Mutational analysis of a minibinder against a toxin co-regulated pilus biosynthesis Q family protein

The target is a toxin co-regulated pilus biosynthesis Q family protein from Enterobacteriaceae, or possibly one domain of it. The site spans a helix bearing both charged and hydrophobic side chains, the loop that follows it, and neighbouring strands.

Target sequence: PFSSDKLPPKPLTPATVPQKQTEKLTWNLKKGSTLRDGLTEWASSSPCGNSTWNLVWDTPVNYRIDAPLIFRGNFESALKDTLMLYLSADKPLYAFRNIAQCVITIKDTQQE

Starting binder, 73 residues: NSFEAEFRELLLRDKEILKGDPSEEELRRIREELAAVERKKGDERAAAFAMGMDKKELARYIRMELKFNRPPN

Predicted complex (target, then binder):
């Protein structure tokens, strides 16, 4: 006769020790996306007044993201750090912020 | 706030210096000033980047900061 007397496993108290969450803002640019698409997504999720930022891409210049990039900080810091990667390029990009309209315009020249 | 106003005044001054023909000593001072501000903001990557900028990059960085942080109309 076969006898298998296994007690049901005692339910473990879930190890729901609250993990201390680090309140970080991280901003990702995915491999295979473009700079325009990534920054547009960031702006659309970033508060401005009672709305979010509208990113206006006023340039034919765009860059493909060839490796995942991660930035930390608030939206402003992430945007700045990203654009700094292109300051040595032949066609650097500049952001112009209009807080009253909640618009950030990206241009390939320093002129407004 | 007074920190942002001081930073803007520093940027405007250095912008004018960069339009001329700054000495290597002036360029070093500008890099160190910008890096110090970025460290105070907690942005070590920007601080390290600033220390490696040449005159053209410094001018571009300063103009980027001024244009992004222009007071609203």
């Amino acid at each position: 006769p076969f006898s298998s007397d296994k007690l049901p496993p005692k339910p473990l108290t879930p190890a729901t020790v609250p993990q201390k969450q680090t309140e970080k803002l991280t901003w990702n640019l995915k491999k295979g996306s473009t700079l325009r698409d990534g920054l547009t997504e960031w702006a659309s999720s970033s508060p401005c007044g009672n709305s979010t930022w509208n990113l206006v891409w006023d340039t034919p210049v765009n860059y493909r993201i060839d490796a995942p990039l991660i930035f930390r900080g608030n939206f402003e810091s992430a945007l700045k750090d990203t654009l700094m990667l292109y300051l040595s390029a032949d066609k650097p990009l500049y952001a112009f912020r209009n807080i009253a309209q909640c618009v950030i315009t990206i241009k390939d020249t320093q002129q407004e | 706030n007074s920190f942002e106003a001081e930073f803007r005044e520093l940027l405007l001054r250095d912008k004018e210096i960069l339009k001329g023909d700054p000495s290597e000593e002036e360029l070093r001072r500008i890099r160190e000033e910008l890096a110090a501000v970025e460290r105070k903001k907690g942005d070590e990557r920007a601080a390290a980047f600033a220390m490696g900028m040449d005159k053209k990059e410094l001018a571009r960085y300063i103009r980027m900061e001024l244009k992004f942080n222009r007071p609203p109309n």

All structures and binding outcomes here come from prediction, and none from measurement. Each mutant is made from the incumbent, the best binder so far, and compared with it.

The first mutant combines E65Q and R70H. Binder Glu65, in helix 4, forms a salt bridge with target Lys80, while Arg70, in the binder's tail, grazes target Glu112. Computed binding goes down, and the mutant cannot be placed reliably on the target. Loss of the charge facing target Lys80 is a plausible cause, although the two mutations are not separated.

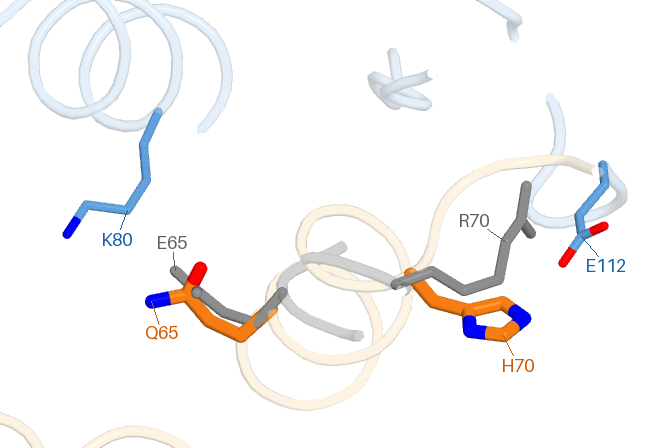
E65Q and R70H near target Lys80 and Glu112, with old side chains in gray, new ones in orange and target residues in blue. Dashes in these pictures mark polar contacts in a single prediction; a bond that most other predictions lack is treated as absent in the text.

K41M and R45I replace two basic residues. Binder Lys41, in helix 2, lies near the like charge of target Lys80, and Arg45, in helix 3, rests against target Phe71 and pairs with target Asp81. Computed binding goes down sharply, leaving no dependable model of the complex. Losing the arginine's contacts may outweigh any relief of repulsion.

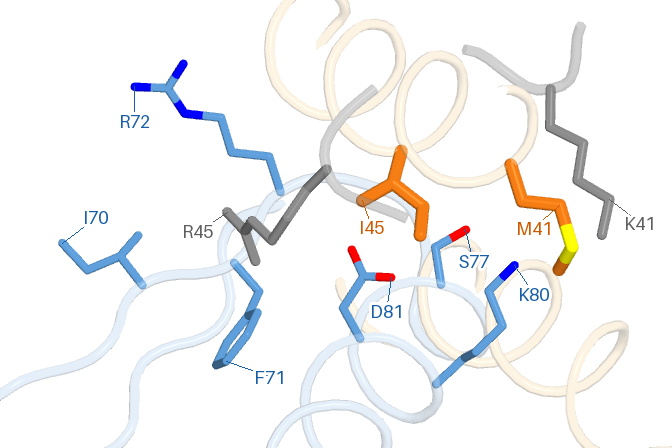
K41M and R45I, overlaid on the incumbent's pose, with target Phe71, Lys80 and Asp81.

In D43L with E65T, the binder gives up a loop aspartate close to target Asp81 and the glutamate that pairs with target Lys80. Predicted binding falls, and the pose is uncertain. This again suggests that Glu65 is useful, though a contribution from D43L cannot be excluded.

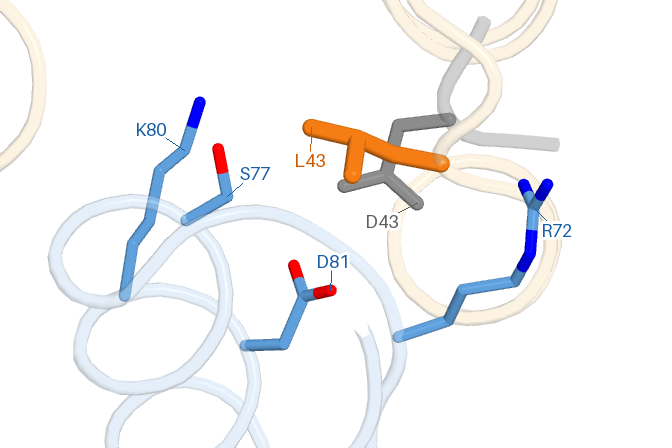
D43L beside target Ser77, Lys80 and Asp81.

The next mutant carries F49M and K67A. Binder Phe49, in helix 3, lies against target Met84 and Leu87, and Lys67, in helix 4, against target Phe96. Computed binding goes up by a large margin, making this the incumbent. Met49 now touches target Met84 and Leu85, and Ala67 still reaches target Phe96. Binder Met53 gains contact with target Leu87 and binder Met64 with target Met84, while Arg45 loses its salt bridge. A flexible methionine may let the hydrophobic face settle more closely, but either mutation could account for the gain.

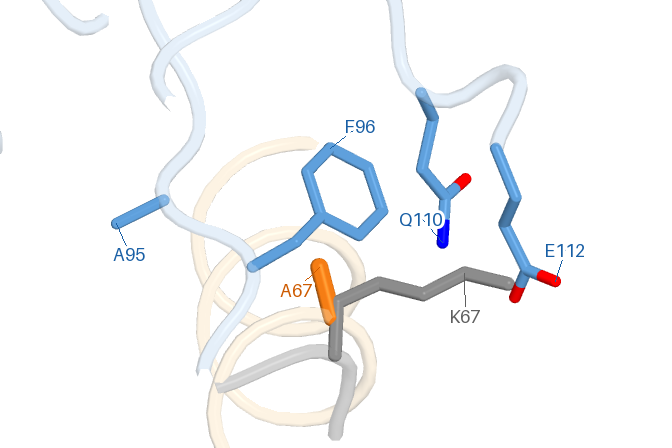
K67A with target Ala95 and Phe96.

N69D alters a helix 4 asparagine that hydrogen-bonds to target Arg97. Computed binding is essentially unchanged, and the mutation is not kept. Asp69 forms a salt bridge with the same arginine, and binder Arg63 gains a hydrogen bond to target Gln110. The cost of taking water away from the charges may offset their attraction.

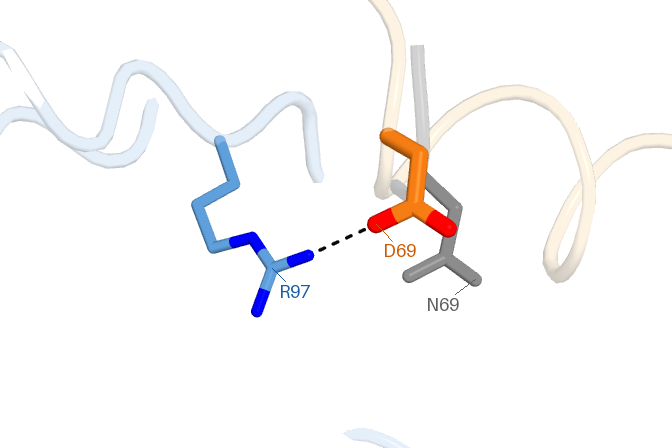
N69D next to target Arg97.

M53Y changes the binder loop methionine that now contacts target Leu87. The result is a steep drop in computed binding, with no trustworthy pose. One possibility is that tyrosine's polar hydroxyl is poorly accommodated at this hydrophobic patch.

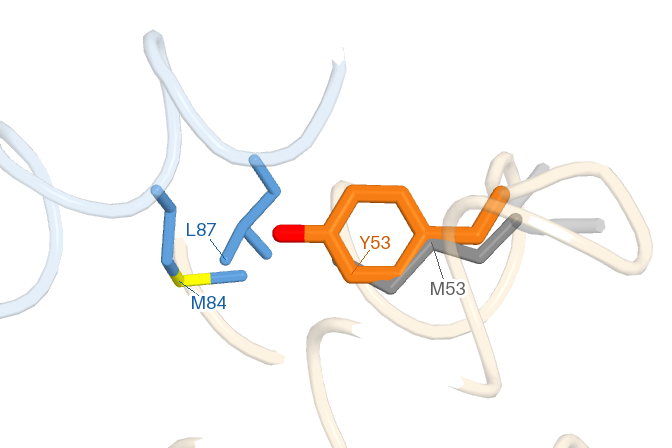
M53Y, superimposed on the incumbent's pose, with target Met84 and Leu87.

K15R and R63K exchange one basic residue for the other at two positions. Binder Lys15, in helix 1, only brushes target Gln110, whereas Arg63, in helix 4, lies along target Tyr94 and Gln110. Computed binding goes down greatly. Arg15 makes no persistent target contact and Lys63 retains both partners, so the contacts do not explain the loss.

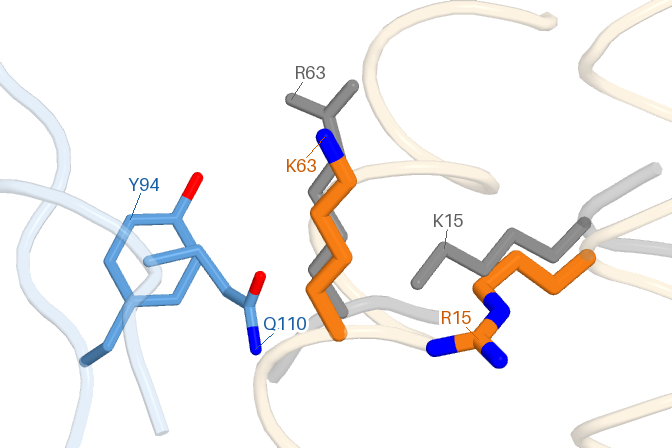
K15R and R63K with target Tyr94 and Gln110.

R63K is next paired with F68P. Arg63 touches target Tyr94 and Gln110. Binder Phe68, late in helix 4, sits among target Glu76, Leu79, Ala95 and Arg97, with backbone hydrogen bonds to the last two. Computed binding falls far below the incumbent's, and the complex is poorly defined. Proline removes both the aromatic ring and the backbone NH, and probably distorts the end of the helix.

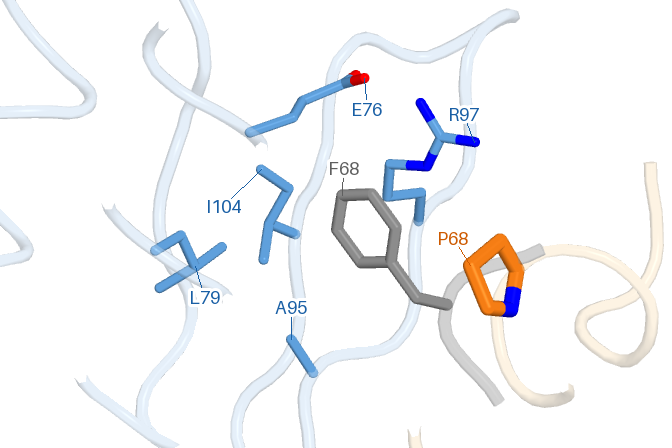
F68P among target Glu76, Leu79, Ala95, Arg97 and Ile104.

R60M with F68N replaces that same phenylalanine along with another helix 4 residue. Binder Arg60 hydrogen-bonds to the backbone of target Leu87 and Ala89 and leans on target Leu87 and Pro92. There is a large decrease in computed binding, and no reliable pose emerges. Methionine cannot supply the arginine's hydrogen bonds, and asparagine lacks the ring's nonpolar surface, so either could be responsible.

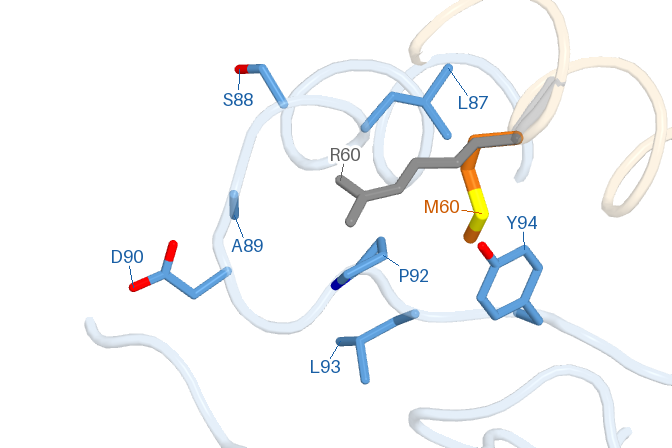
R60M, overlaid on the incumbent's pose, with target Leu87, Ala89 and Pro92.

R63E and A67P both fall in helix 4, where Arg63 meets target Tyr94 and Gln110 and Ala67 meets target Phe96. Computed binding goes down heavily, and the binder's placement is unresolved. Proline may break the helix just ahead of Phe68, though this pair alone cannot assign the effect.

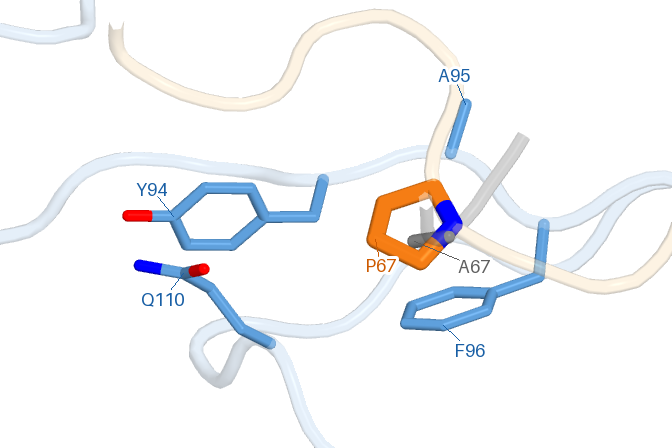
A67P near target Tyr94, Ala95 and Phe96.

D43E lengthens the acidic side chain near target Asp81, and the accompanying Y61N replaces a helix 4 tyrosine that covers target Met84 and Leu87. Predicted binding is much weaker, without a convincing pose. A small polar residue probably leaves that nonpolar surface less well covered, while D43E preserves the like-charge pairing.

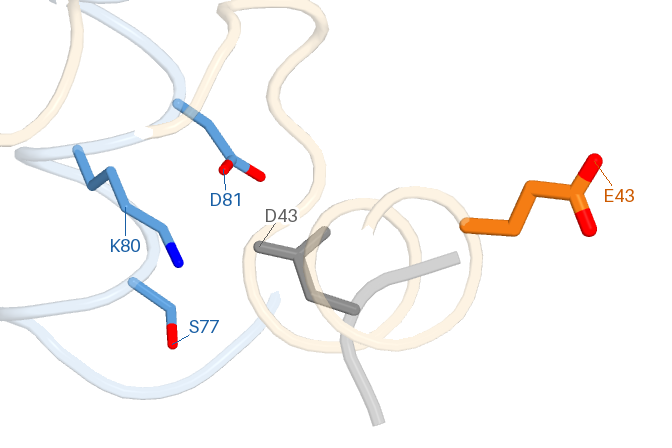
D43E, superimposed on the incumbent's pose, with target Ser77, Lys80 and Asp81.

A46F enlarges a helix 3 alanine that sits against target Met84. Computed binding drops steeply. Phe46 contacts target Lys80 and Asp81 instead. Although binder Arg45 and Arg63 gain polar contacts, Glu57 loses target Ser88 and Tyr61 loses target Leu87. The ring seems too large for the space and likely shifts the binder.

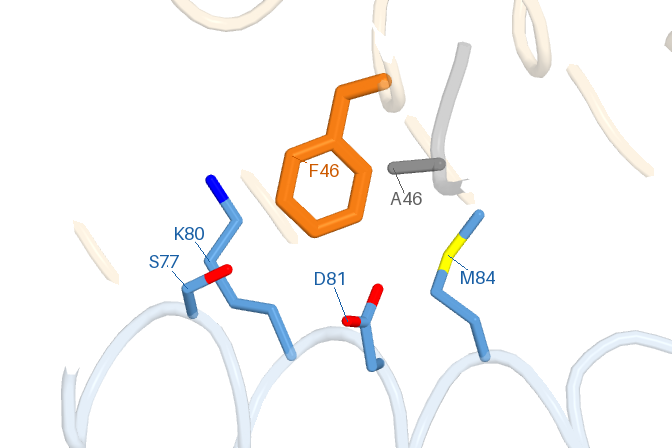
A46F with target Lys80, Asp81 and Met84.

Together, D43Q and E65A neutralize the aspartate near target Asp81 and the glutamate bridging to target Lys80. Computed binding goes down a long way, and the pose is in doubt. Every replacement of Glu65 has now accompanied a loss, which supports a role for its salt bridge, although none is tested alone.

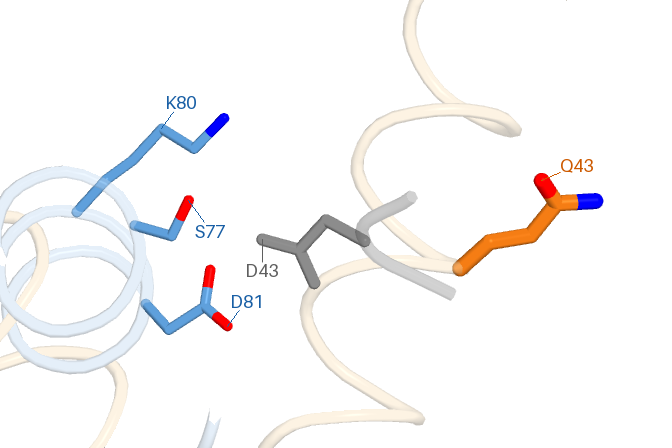
D43Q, overlaid on the incumbent's pose, with target Ser77, Lys80 and Asp81.

E57D and F68L lie toward opposite ends of helix 4. Glu57 touches target Ser88, and Phe68 occupies its niche between the target's helix and strand. The mutant shows a large fall in computed binding. Asp57 only skims target Leu87 and Ser88, and binder Arg63 loses target Tyr94. Leu68 touches target Lys80 and Ala95 and keeps the hydrogen bond to target Arg97, but loses the one to Ala95 and no longer reaches target Glu76 or Leu79. Both replacements keep their chemical class, so size and shape probably matter at one or both positions.

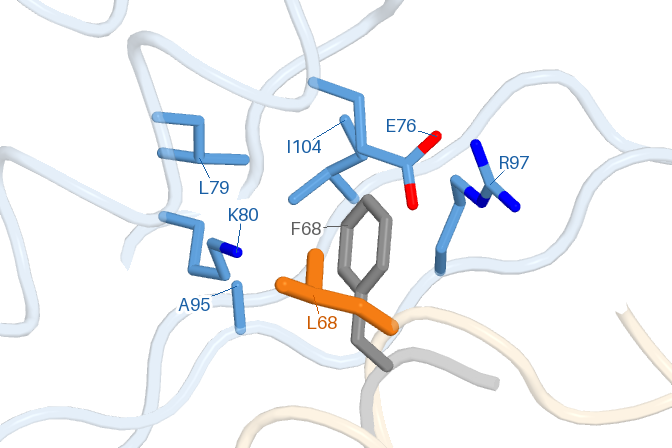
F68L among target Glu76, Leu79, Lys80, Ala95 and Arg97.

R63E on its own reverses the charge of the residue lying against target Tyr94 and Gln110. Computed binding goes up, and this mutant becomes the incumbent. Glu63 keeps both contacts, and binder Arg70 now rests on target Phe96. The acid may help position the binder's tail, although no new salt bridge to the target explains the gain. The result points to A67P as the cause of the earlier loss with this mutation.

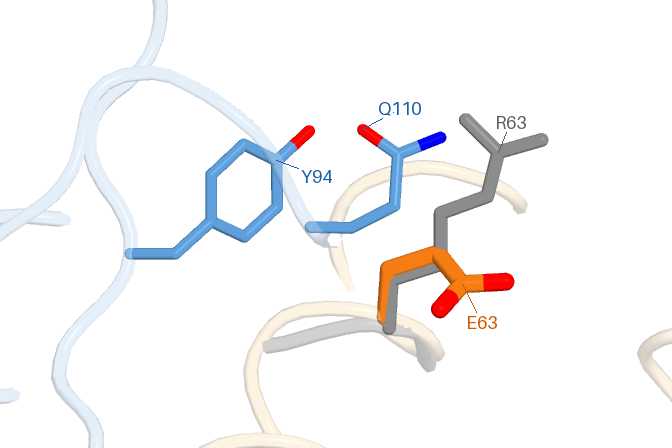
R63E beside target Tyr94 and Gln110.

A50I and M53F change a helix 3 alanine with no lasting target contact and the loop methionine on target Leu87. Computed binding rises, and both mutations are kept. Ile50 reaches target Met84, and Phe53 spans target Met84 and Leu87. Binder Asp43 gains a salt bridge with target Lys80, while Tyr61 loses touch with target Leu87. Fuller hydrophobic coverage is a likely reason, though neither mutation is isolated. The contrast with M53Y fits a penalty for the hydroxyl, but that mutant also lacks Ile50 and Glu63.

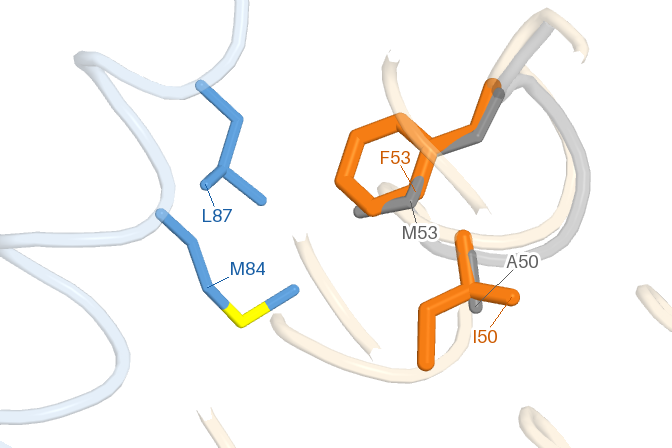
A50I and M53F with target Met84 and Leu87.

This last incumbent is the best design overall. It carries F49M, A50I, M53F, R63E and K67A, and has a confidently modelled interface and much stronger predicted binding than the starting binder.

Final binder: NSFEAEFRELLLRDKEILKGDPSEEELRRIREELAAVERKKGDERAAAMIMGFDKKELARYIEMELAFNRPPN

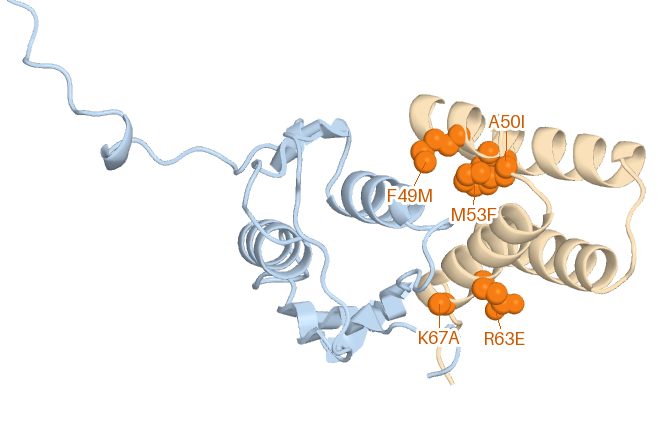
The final complex, with the target in pale blue, the binder in pale orange and side chains that differ from the start as orange spheres.

The predictions favor a hydrophobic binder face centred on target Met84 and Leu87, built from Met49, Ile50, Phe53, Tyr61 and Met64, with a small residue at position 46. Along helix 4, the favored design uses Arg60 to hydrogen-bond to the target's loop backbone, Glu63 against target Tyr94 and Gln110, Glu65 opposite target Lys80, Ala67 against target Phe96, and the ring of Phe68 beside target Ala95 and Arg97. Binder position 69 accepts asparagine or aspartate. Single mutations argue against phenylalanine at 46 and tyrosine at 53. Paired mutations, less decisively, argue against proline late in helix 4, neutralizing Glu65, and giving up Arg45, Arg60, Tyr61 or Phe68.